The starting design is a 115-residue nanobody (VHH) set against a largely helical surface of a PIN domain-containing protein from Pseudomonadota. All structures and outcomes described here are computed, not measured.

Target sequence: MRIVLDTNAVLDLLHWHNAELDPVARALAGGRARLLCDAACLRELRTVLRYPKFGLDETAGAALYAAYLALIEELPLPEQPDPTLPRCRDREDQKFFDLAVRGHADLLVSRDRAVLRLGRHRLCPPTLKVVAPPALPALLD

Starting nanobody: QLQLVESGGGLVQAGGSMRLSCAASRNVEDLRVGWHRQAPGKQRELVAKILLRFIYYADSVKGRFTISRDNTKNTVYLQMNSLKVEDTAVYYCAAESLRNGEDYWGQGTQVTVSS

Modelled complex:
């Protein structure tokens, strides 16, 4: 199972320990899943980890970032965006969908309605499901 | 190169407890480390795995076995409680890198549960 997490889902898994992400944690530990990421998505995570609301000093933020690096298969950025892909109304989240398509992901996990809507678009690959965390037990357990 | 050495196996009566250790030649916090077992005449099966703080147990051992890691000793433990005769097997420590797919295996340690 190849999975892309948006930045909030990464934080739910690694920082907040949100129980809704436990199906992902079990699948990772059991060897049934792997996470995909790229430099653009990693850059967003590094930026977000510095926000004061997380209360992370530089050492704790770096440790969380390194923990995420140990979980992922990093894919290269394409030289050019794929113009044939559906457009996300939230432009900051386009990179997660593009990564999921390029990486042949089975799941893209997000709570963002603009991202979730892309999963119903006629041009979304039929093998990719775009889901919110409550759907994960049925898909991973 | 990573070396894994199991210890702590032996003979125990049903209902008893035993602790297995897997000593690694380096820090394994970034690896998926776990225990597999192979009973006589059976296929090798996964028992438990730990990756960072994420833990997986096979259904047959949930609630009886506990996996843990001590990063200061580069050691992964399997605490086995309420042992059953069906737990009799050779137990292997294994580690896997998610980044490059390399697998490492120990030599195994025998656990025998007598009735």
């Amino acid at each position: 199972m190849r999975i892309v997490l948006d930045t909030n889902a990464v934080l739910d898994l690694l920082h907040w320990h949100n129980a809704e992400l436990d199906p992902v944690a079990r699948a990772l530990a059991g060897g049934r899943a792997r996470l995909l990421c790229d430099a653009a998505c990693l850059r967003e995570l590094r930026t977000v980890l510095r926000y004061p609301k997380f209360g992370l000093d530089e050492t704790a933020g770096a440790a969380l970032y390194a923990a995420y690096l140990a979980l992922i298969e990093e894919l290269p950025l394409p030289e050019q965006p794929d113009p044939t892909l559906p457009r996300c109304r939230d432009r900051e989240d386009q990179k997660f969908f593009d990564l999921a398509v390029r990486g042949h992901a089975d799941l893209l996990v997000s709570r963002d309605r603009a991202v979730l809507r892309l999963g119903r678009h006629r041009l979304c690959p039929p093998t990719l499901k775009v889901v919110a965390p409550p759907a994960l037990p049925a898909l991973l357990d | 190169q990573l070396q894994l050495v199991e210890s702590g196996g032996g003979l125990v009566q049903a209902g008893g407890s035993m602790r297995l250790s897997c000593a690694a030649s380096r820090n394994v916090e970034d690896l998926r480390v776990g225990w597999h077992r192979q009973a006589p005449g059976k296929q090798r099966e996964l028992v438990a795995k730990i990756l960072l703080r994420f833990i997986y147990y096979a259904d047959s051992v949930k609630g009886r076995f506990t996996i843990s890691r001590d990063n200061t000793k580069n050691t992964v433990y399997l605490q086995m409680n309420s042992l059953k005769v069906e737990d009799t097997a050779v137990y292997y420590c294994a580690a896997e890198s998610l980044r490059n797919g390399e697998d490492y295996w120990g030599q195994g340690t025998q656990v025998t549960v007598s009735s």

Residues are numbered sequentially along each chain, not by an antibody scheme. In the binder's CDR2 loop, L51 rests against target L28 and L71, L52 against A67 and L71, F54 against L13, L14 and A25, and Y56 against A29 and G30, while R53 reaches L13 and H17. From CDR1, binder R32 meets target L28 and A29. From CDR3, L98 touches target L71 and R99 hydrogen-bonds to the backbone of L69.

Each mutant carries one swap in the binder and is compared with the baseline, the best design so far, which at first is the starting design.

## Mutant 1: R32V

Binder R32, in CDR1, hydrogen-bonds to the backbone of target L28 and lies against A29. Swapping it for valine is predicted to be damaging, and the baseline stands. The mutant cannot be placed reliably on the target, perhaps because valine has neither arginine's reach nor its hydrogen-bond donors.

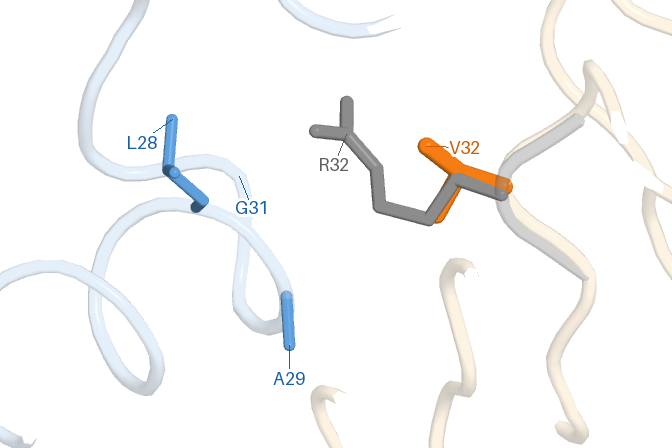
R32V laid onto the baseline pose, with the old side chain in gray, the new one in orange and target L28, A29 and G31 in blue. Here and below, any dashes link polar atoms that lie close in one sampled model; a bond that most other predictions lack is treated as absent in the text.

## Mutant 2: E96R

This swap reverses the charge of E96, a CDR3 residue with no steady target contact. The calculation disfavors it and finds no dependable binding position. No lost contact explains the result, though an effect on loop shape or local charge is possible.

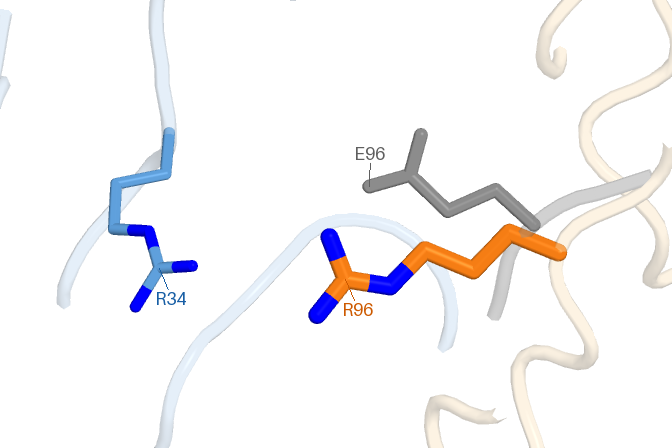
E96R laid onto the baseline pose, with target R34.

## Mutant 3: R32Q

Glutamine replaces the binder arginine that meets target L28 and A29. The swap is predicted to be damaging, and the mutant's placement is uncertain. Glutamine can donate hydrogen bonds but is shorter and neutral, which suggests that polarity alone is not enough.

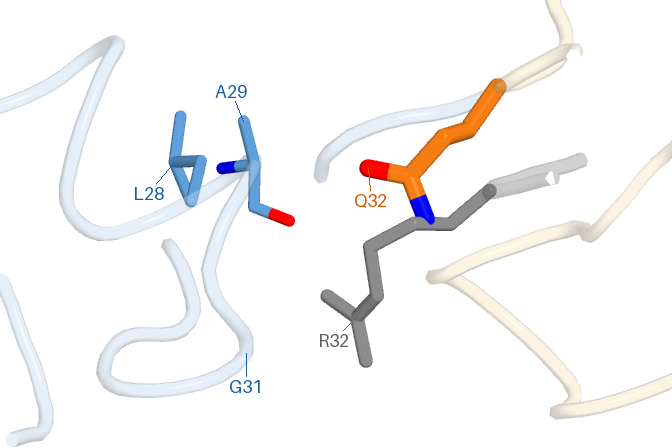
R32Q with target L28, A29 and G31.

## Mutant 4: F54I

F54, in CDR2, sets its ring against the helical target residues L13, L14 and A25. Isoleucine in its place is disfavored, and no clear arrangement of the complex emerges. Although still nonpolar, a branched side chain probably covers this patch less well than a flat ring.

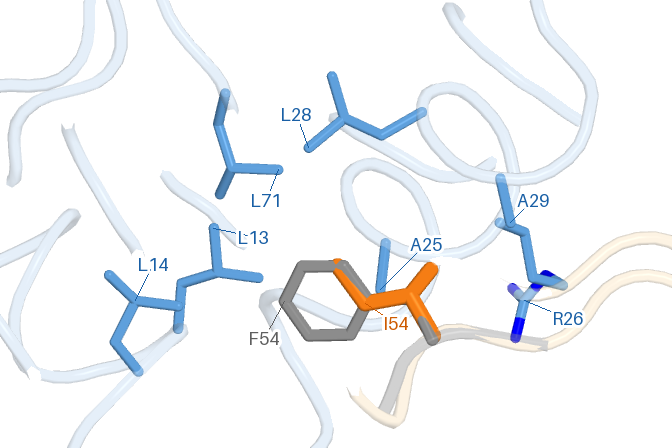
F54I laid onto the baseline pose, among target residues including L13, L14 and A25.

## Mutant 5: R32F

Binder R32, the partner of the target's L28 backbone, becomes phenylalanine. The calculation disfavors the mutant and leaves its contacts unresolved, so arginine stays. Taken with valine and glutamine, this points to a need for length together with charge or hydrogen bonding, which bulk cannot supply.

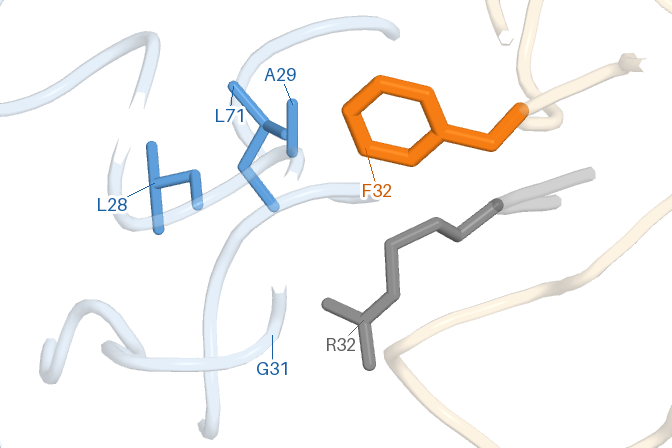
R32F with target L28, A29, G31 and L71.

## Mutant 6: R53V

In CDR2, R53 hydrogen-bonds to the backbone of target L13 and to H17, a loop residue it also leans against. Valine here is predicted to be damaging. No trustworthy pose results, plausibly because a short hydrocarbon side chain cannot make those bonds.

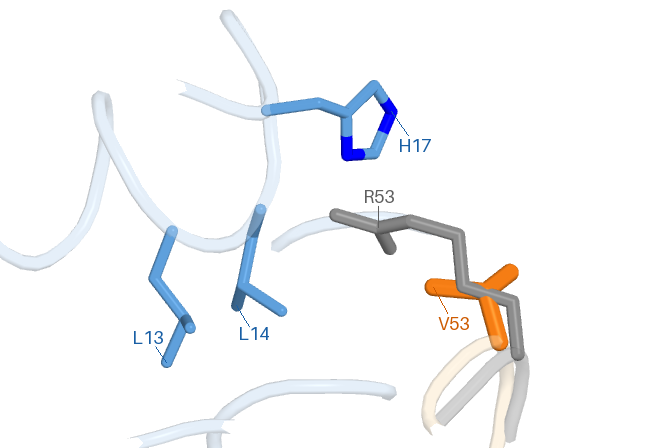
R53V with target L13, L14 and H17.

## Mutant 7: F54Y

Tyrosine adds a hydroxyl to the binder ring that touches target L13, L14 and A25. The swap is disfavored, and the complex becomes poorly defined. Burying a hydroxyl is costly without room and a bonding partner, and this nonpolar patch may offer neither.

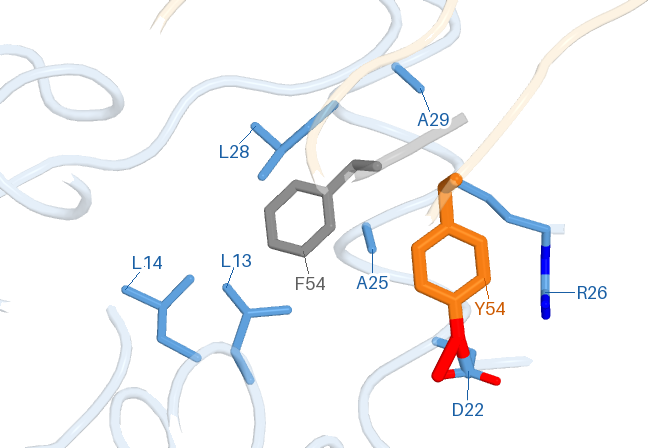
F54Y among target residues including L13, L14, D22 and A25.

## Mutant 8: S97N

S97, a CDR3 residue with no lasting target contact, becomes asparagine. The swap is predicted to be tolerated, ranking about level with the baseline, and is not carried forward. Asparagine makes no steady contact either, so exchanging these small polar residues probably matters little to the interface.

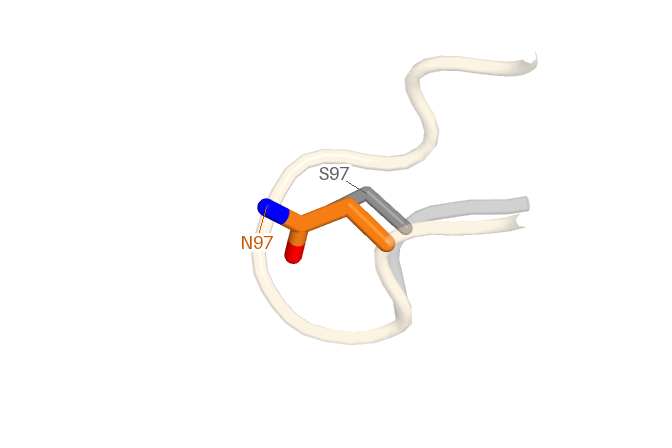
S97N, with no target residue close enough to be drawn.

## Mutant 9: Y56T

Y56, in CDR2, lies over target A29 and G30 at the end of a helix. The calculation disfavors threonine here and cannot settle on a pose. Threonine likely gives up the ring's contact surface without supplying another interaction in return.

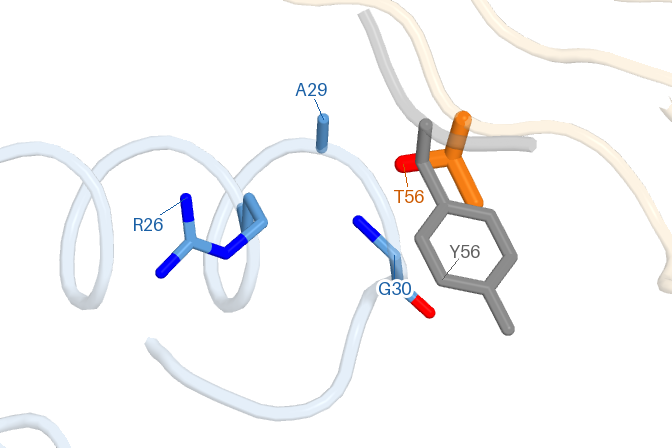
Y56T with target R26, A29 and G30.

## Mutant 10: F54A

Alanine removes the binder ring that covers target L13, L14 and A25. This is predicted to be damaging, and the mutant has no reliable placement. A lone methyl group presumably leaves the hydrophobic patch unfilled.

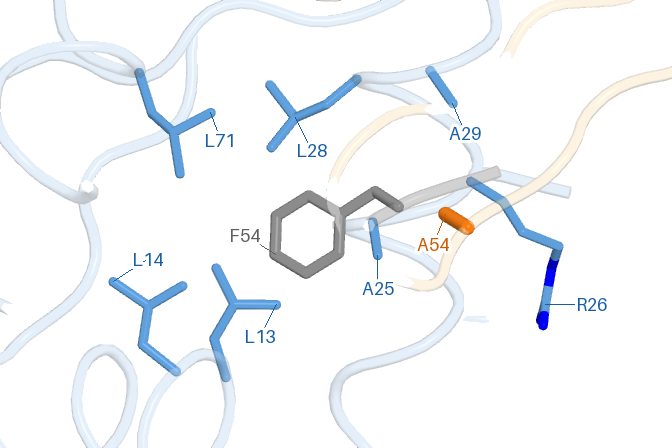
F54A among target residues including L13, L14, A25 and L28.

## Mutant 11: L98W

L98, in CDR3, makes a leucine-to-leucine contact with target L71. Enlarging it to tryptophan is disfavored by the calculation. The new contacts cannot be established, but the rigid indole may be too large for a space that suits leucine.

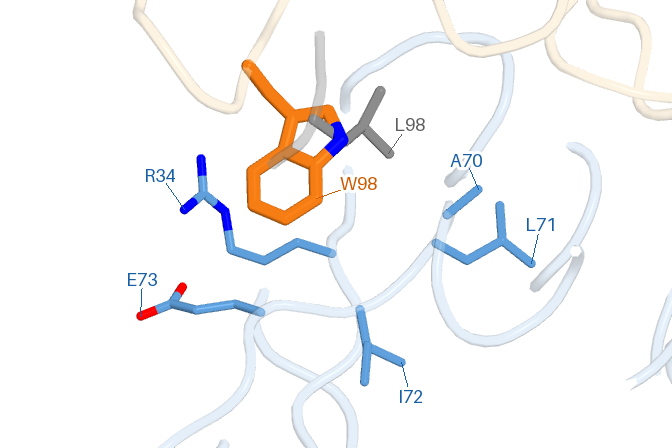
L98W with target R34, A70, L71, I72 and E73.

## Mutant 12: R99W

Tryptophan replaces the CDR3 arginine that hydrogen-bonds to the backbone of target L69. The swap is predicted to be damaging and leaves the binding geometry in doubt. A stiff ring system probably cannot reach this part of the helix as flexible arginine does.

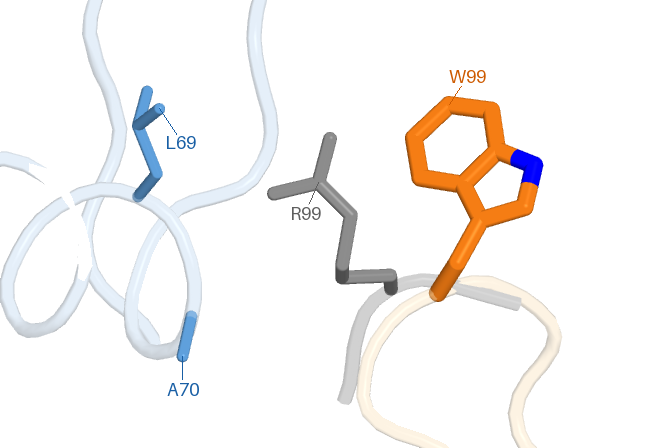
R99W laid onto the baseline pose, with target L69 and A70.

## Mutant 13: R53L

Binder R53, which bonds to target H17 and the L13 backbone, becomes leucine. The calculation disfavors it, with no convincing pose. Leucine is longer than valine but equally nonpolar, so the shared problem is likely the loss of arginine's polar tip.

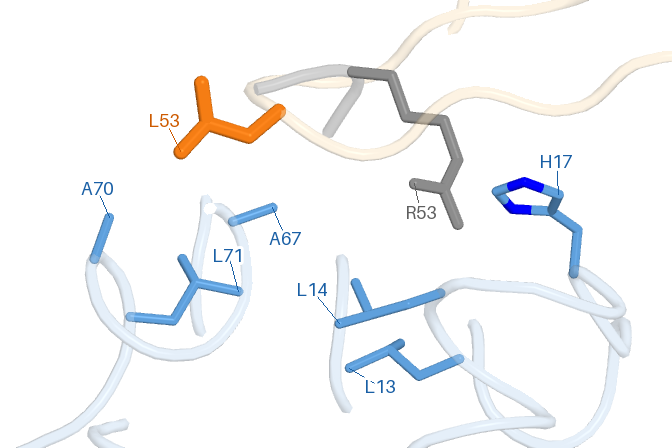
R53L among target residues including L13, L14 and H17.

## Mutant 14: F54V

Valine takes the place of the binder phenylalanine facing target L13, L14 and A25. It is predicted to be damaging, and the starting design remains the baseline. The contacts are uncertain, but as with isoleucine and alanine, a smaller aliphatic group seems unable to stand in for the ring.

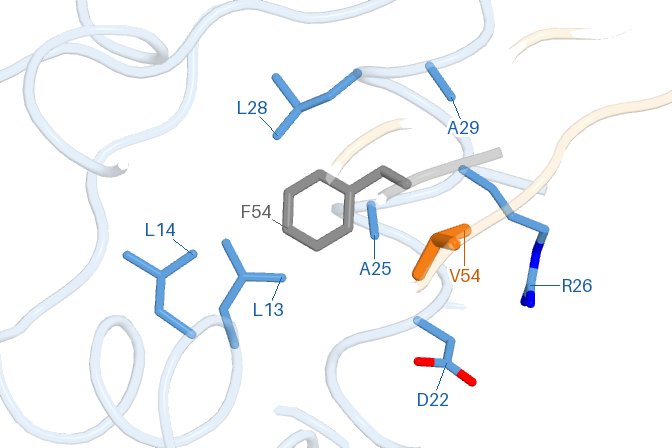
F54V among target residues including L13, L14 and A25.

## Mutant 15: Y56D

Aspartate replaces the CDR2 tyrosine lying over target A29 and G30. The swap is predicted to be strongly advantageous, and this mutant becomes the baseline. D56 keeps those contacts, adds one with target R26 and forms a salt bridge with the target's own R32, a loop residue. Binder K49 also comes against target G30. Since small, neutral threonine is disfavored here, the gain probably comes from putting a negative charge near the target's arginines, and not simply from removing bulk.

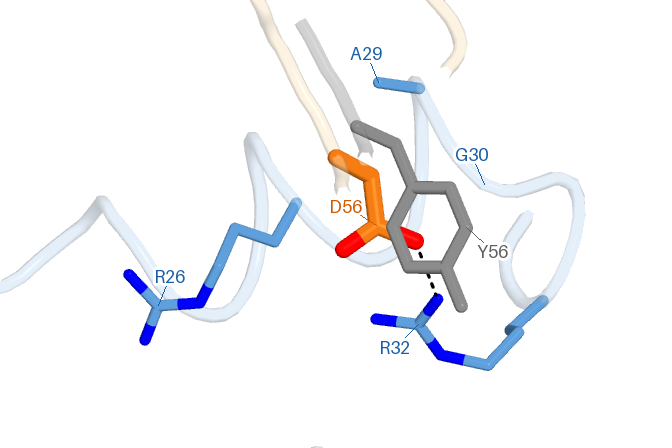
Y56D with target R26, A29, G30 and R32.

## Mutant 16: F54Y

With D56 in place, binder F54 touches target L28 and L71 as well as L13, L14 and A25. Tyrosine on this background is predicted to be severely damaging, so phenylalanine stays. Again no dependable pose emerges, consistent with a hydroxyl fitting poorly among closely set nonpolar side chains.

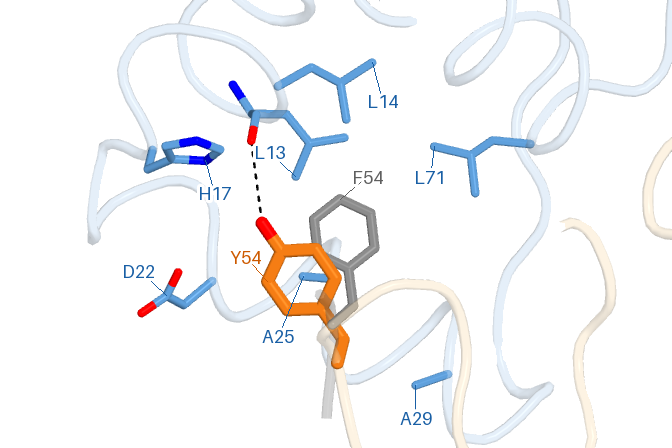
F54Y among target residues including L13, L14, A25 and L71.

## Mutant 17: D30T

Binder D30, in CDR1, has no steady target contact and is swapped for threonine. The calculation strongly favors the change, which joins Y56D in the baseline. T30 rests against target A70, while binder L51 gains a contact with A29 and K49 loses its contact with G30. Threonine is neutral and carries a methyl group, so it likely settles against an alanine more readily than a well-hydrated carboxylate can.

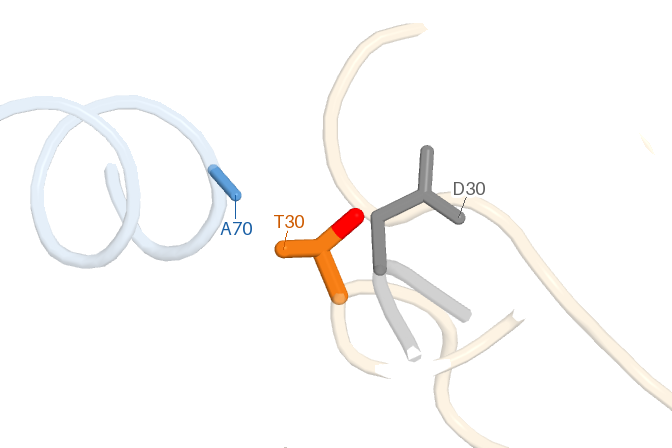
D30T with target A70.

## Mutant 18: K49M

K49, in CDR2, only grazes target A29. Methionine here is predicted to be advantageous and is carried forward. M49 makes equally light contact with A29, but binder framework residue L46 now meets target G30, and binder R32 loses its hydrogen bond to the L28 backbone. The contacts at position 49 do not explain the gain. Removing a positive charge near the target's arginines may help, as may a small shift in how the binder sits.

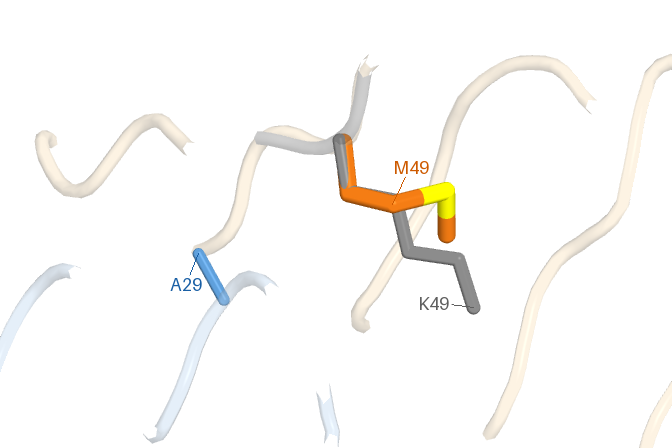
K49M with target A29.

## The resulting design

The best design of the series combines D30T, K49M and Y56D. The calculation favors it over the start by a wide margin and models its interface with confidence.

Final nanobody: QLQLVESGGGLVQAGGSMRLSCAASRNVETLRVGWHRQAPGKQRELVAMILLRFIDYADSVKGRFTISRDNTKNTVYLQMNSLKVEDTAVYYCAAESLRNGEDYWGQGTQVTVSS

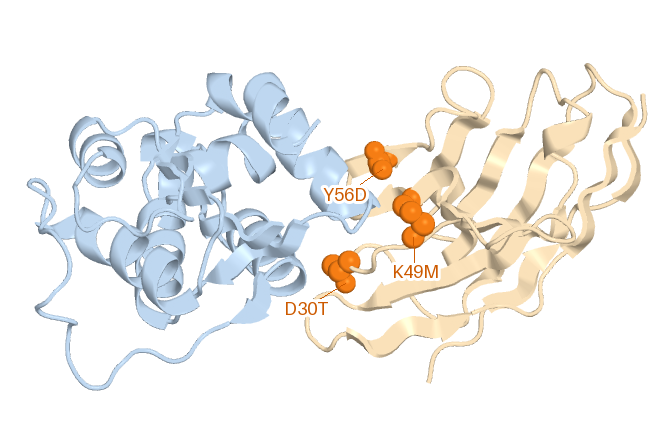
The whole final complex, with the target in pale blue, the binder in pale orange and the side chains that differ from the start as orange spheres.

Against this target, the predictions favor a nonpolar center supplied mainly by CDR2. Binder F54 covers target L13, L14, A25, L28 and L71, and its plain aromatic ring is preferred to every alternative tried. Binder L51, L52 and L98 also gather around target L71, although the first two are not tested by any swap.

Around that center, the predictions favor arginine at binder positions 32, 53 and 99. In the final model, binder R32 hydrogen-bonds to the backbone of target A29, R53 bonds to H17, and R99 lies along L69 and A70. They also favor aspartate at binder position 56, facing target R26 and R32, a small neutral threonine at position 30 against target A70, and uncharged methionine over lysine at position 49.

The changes to avoid, by the same predictions, are shrinking or hydroxylating binder F54, trading the interface arginines for shorter or aromatic residues, enlarging L98 to tryptophan, putting threonine at position 56 and reversing the charge of E96.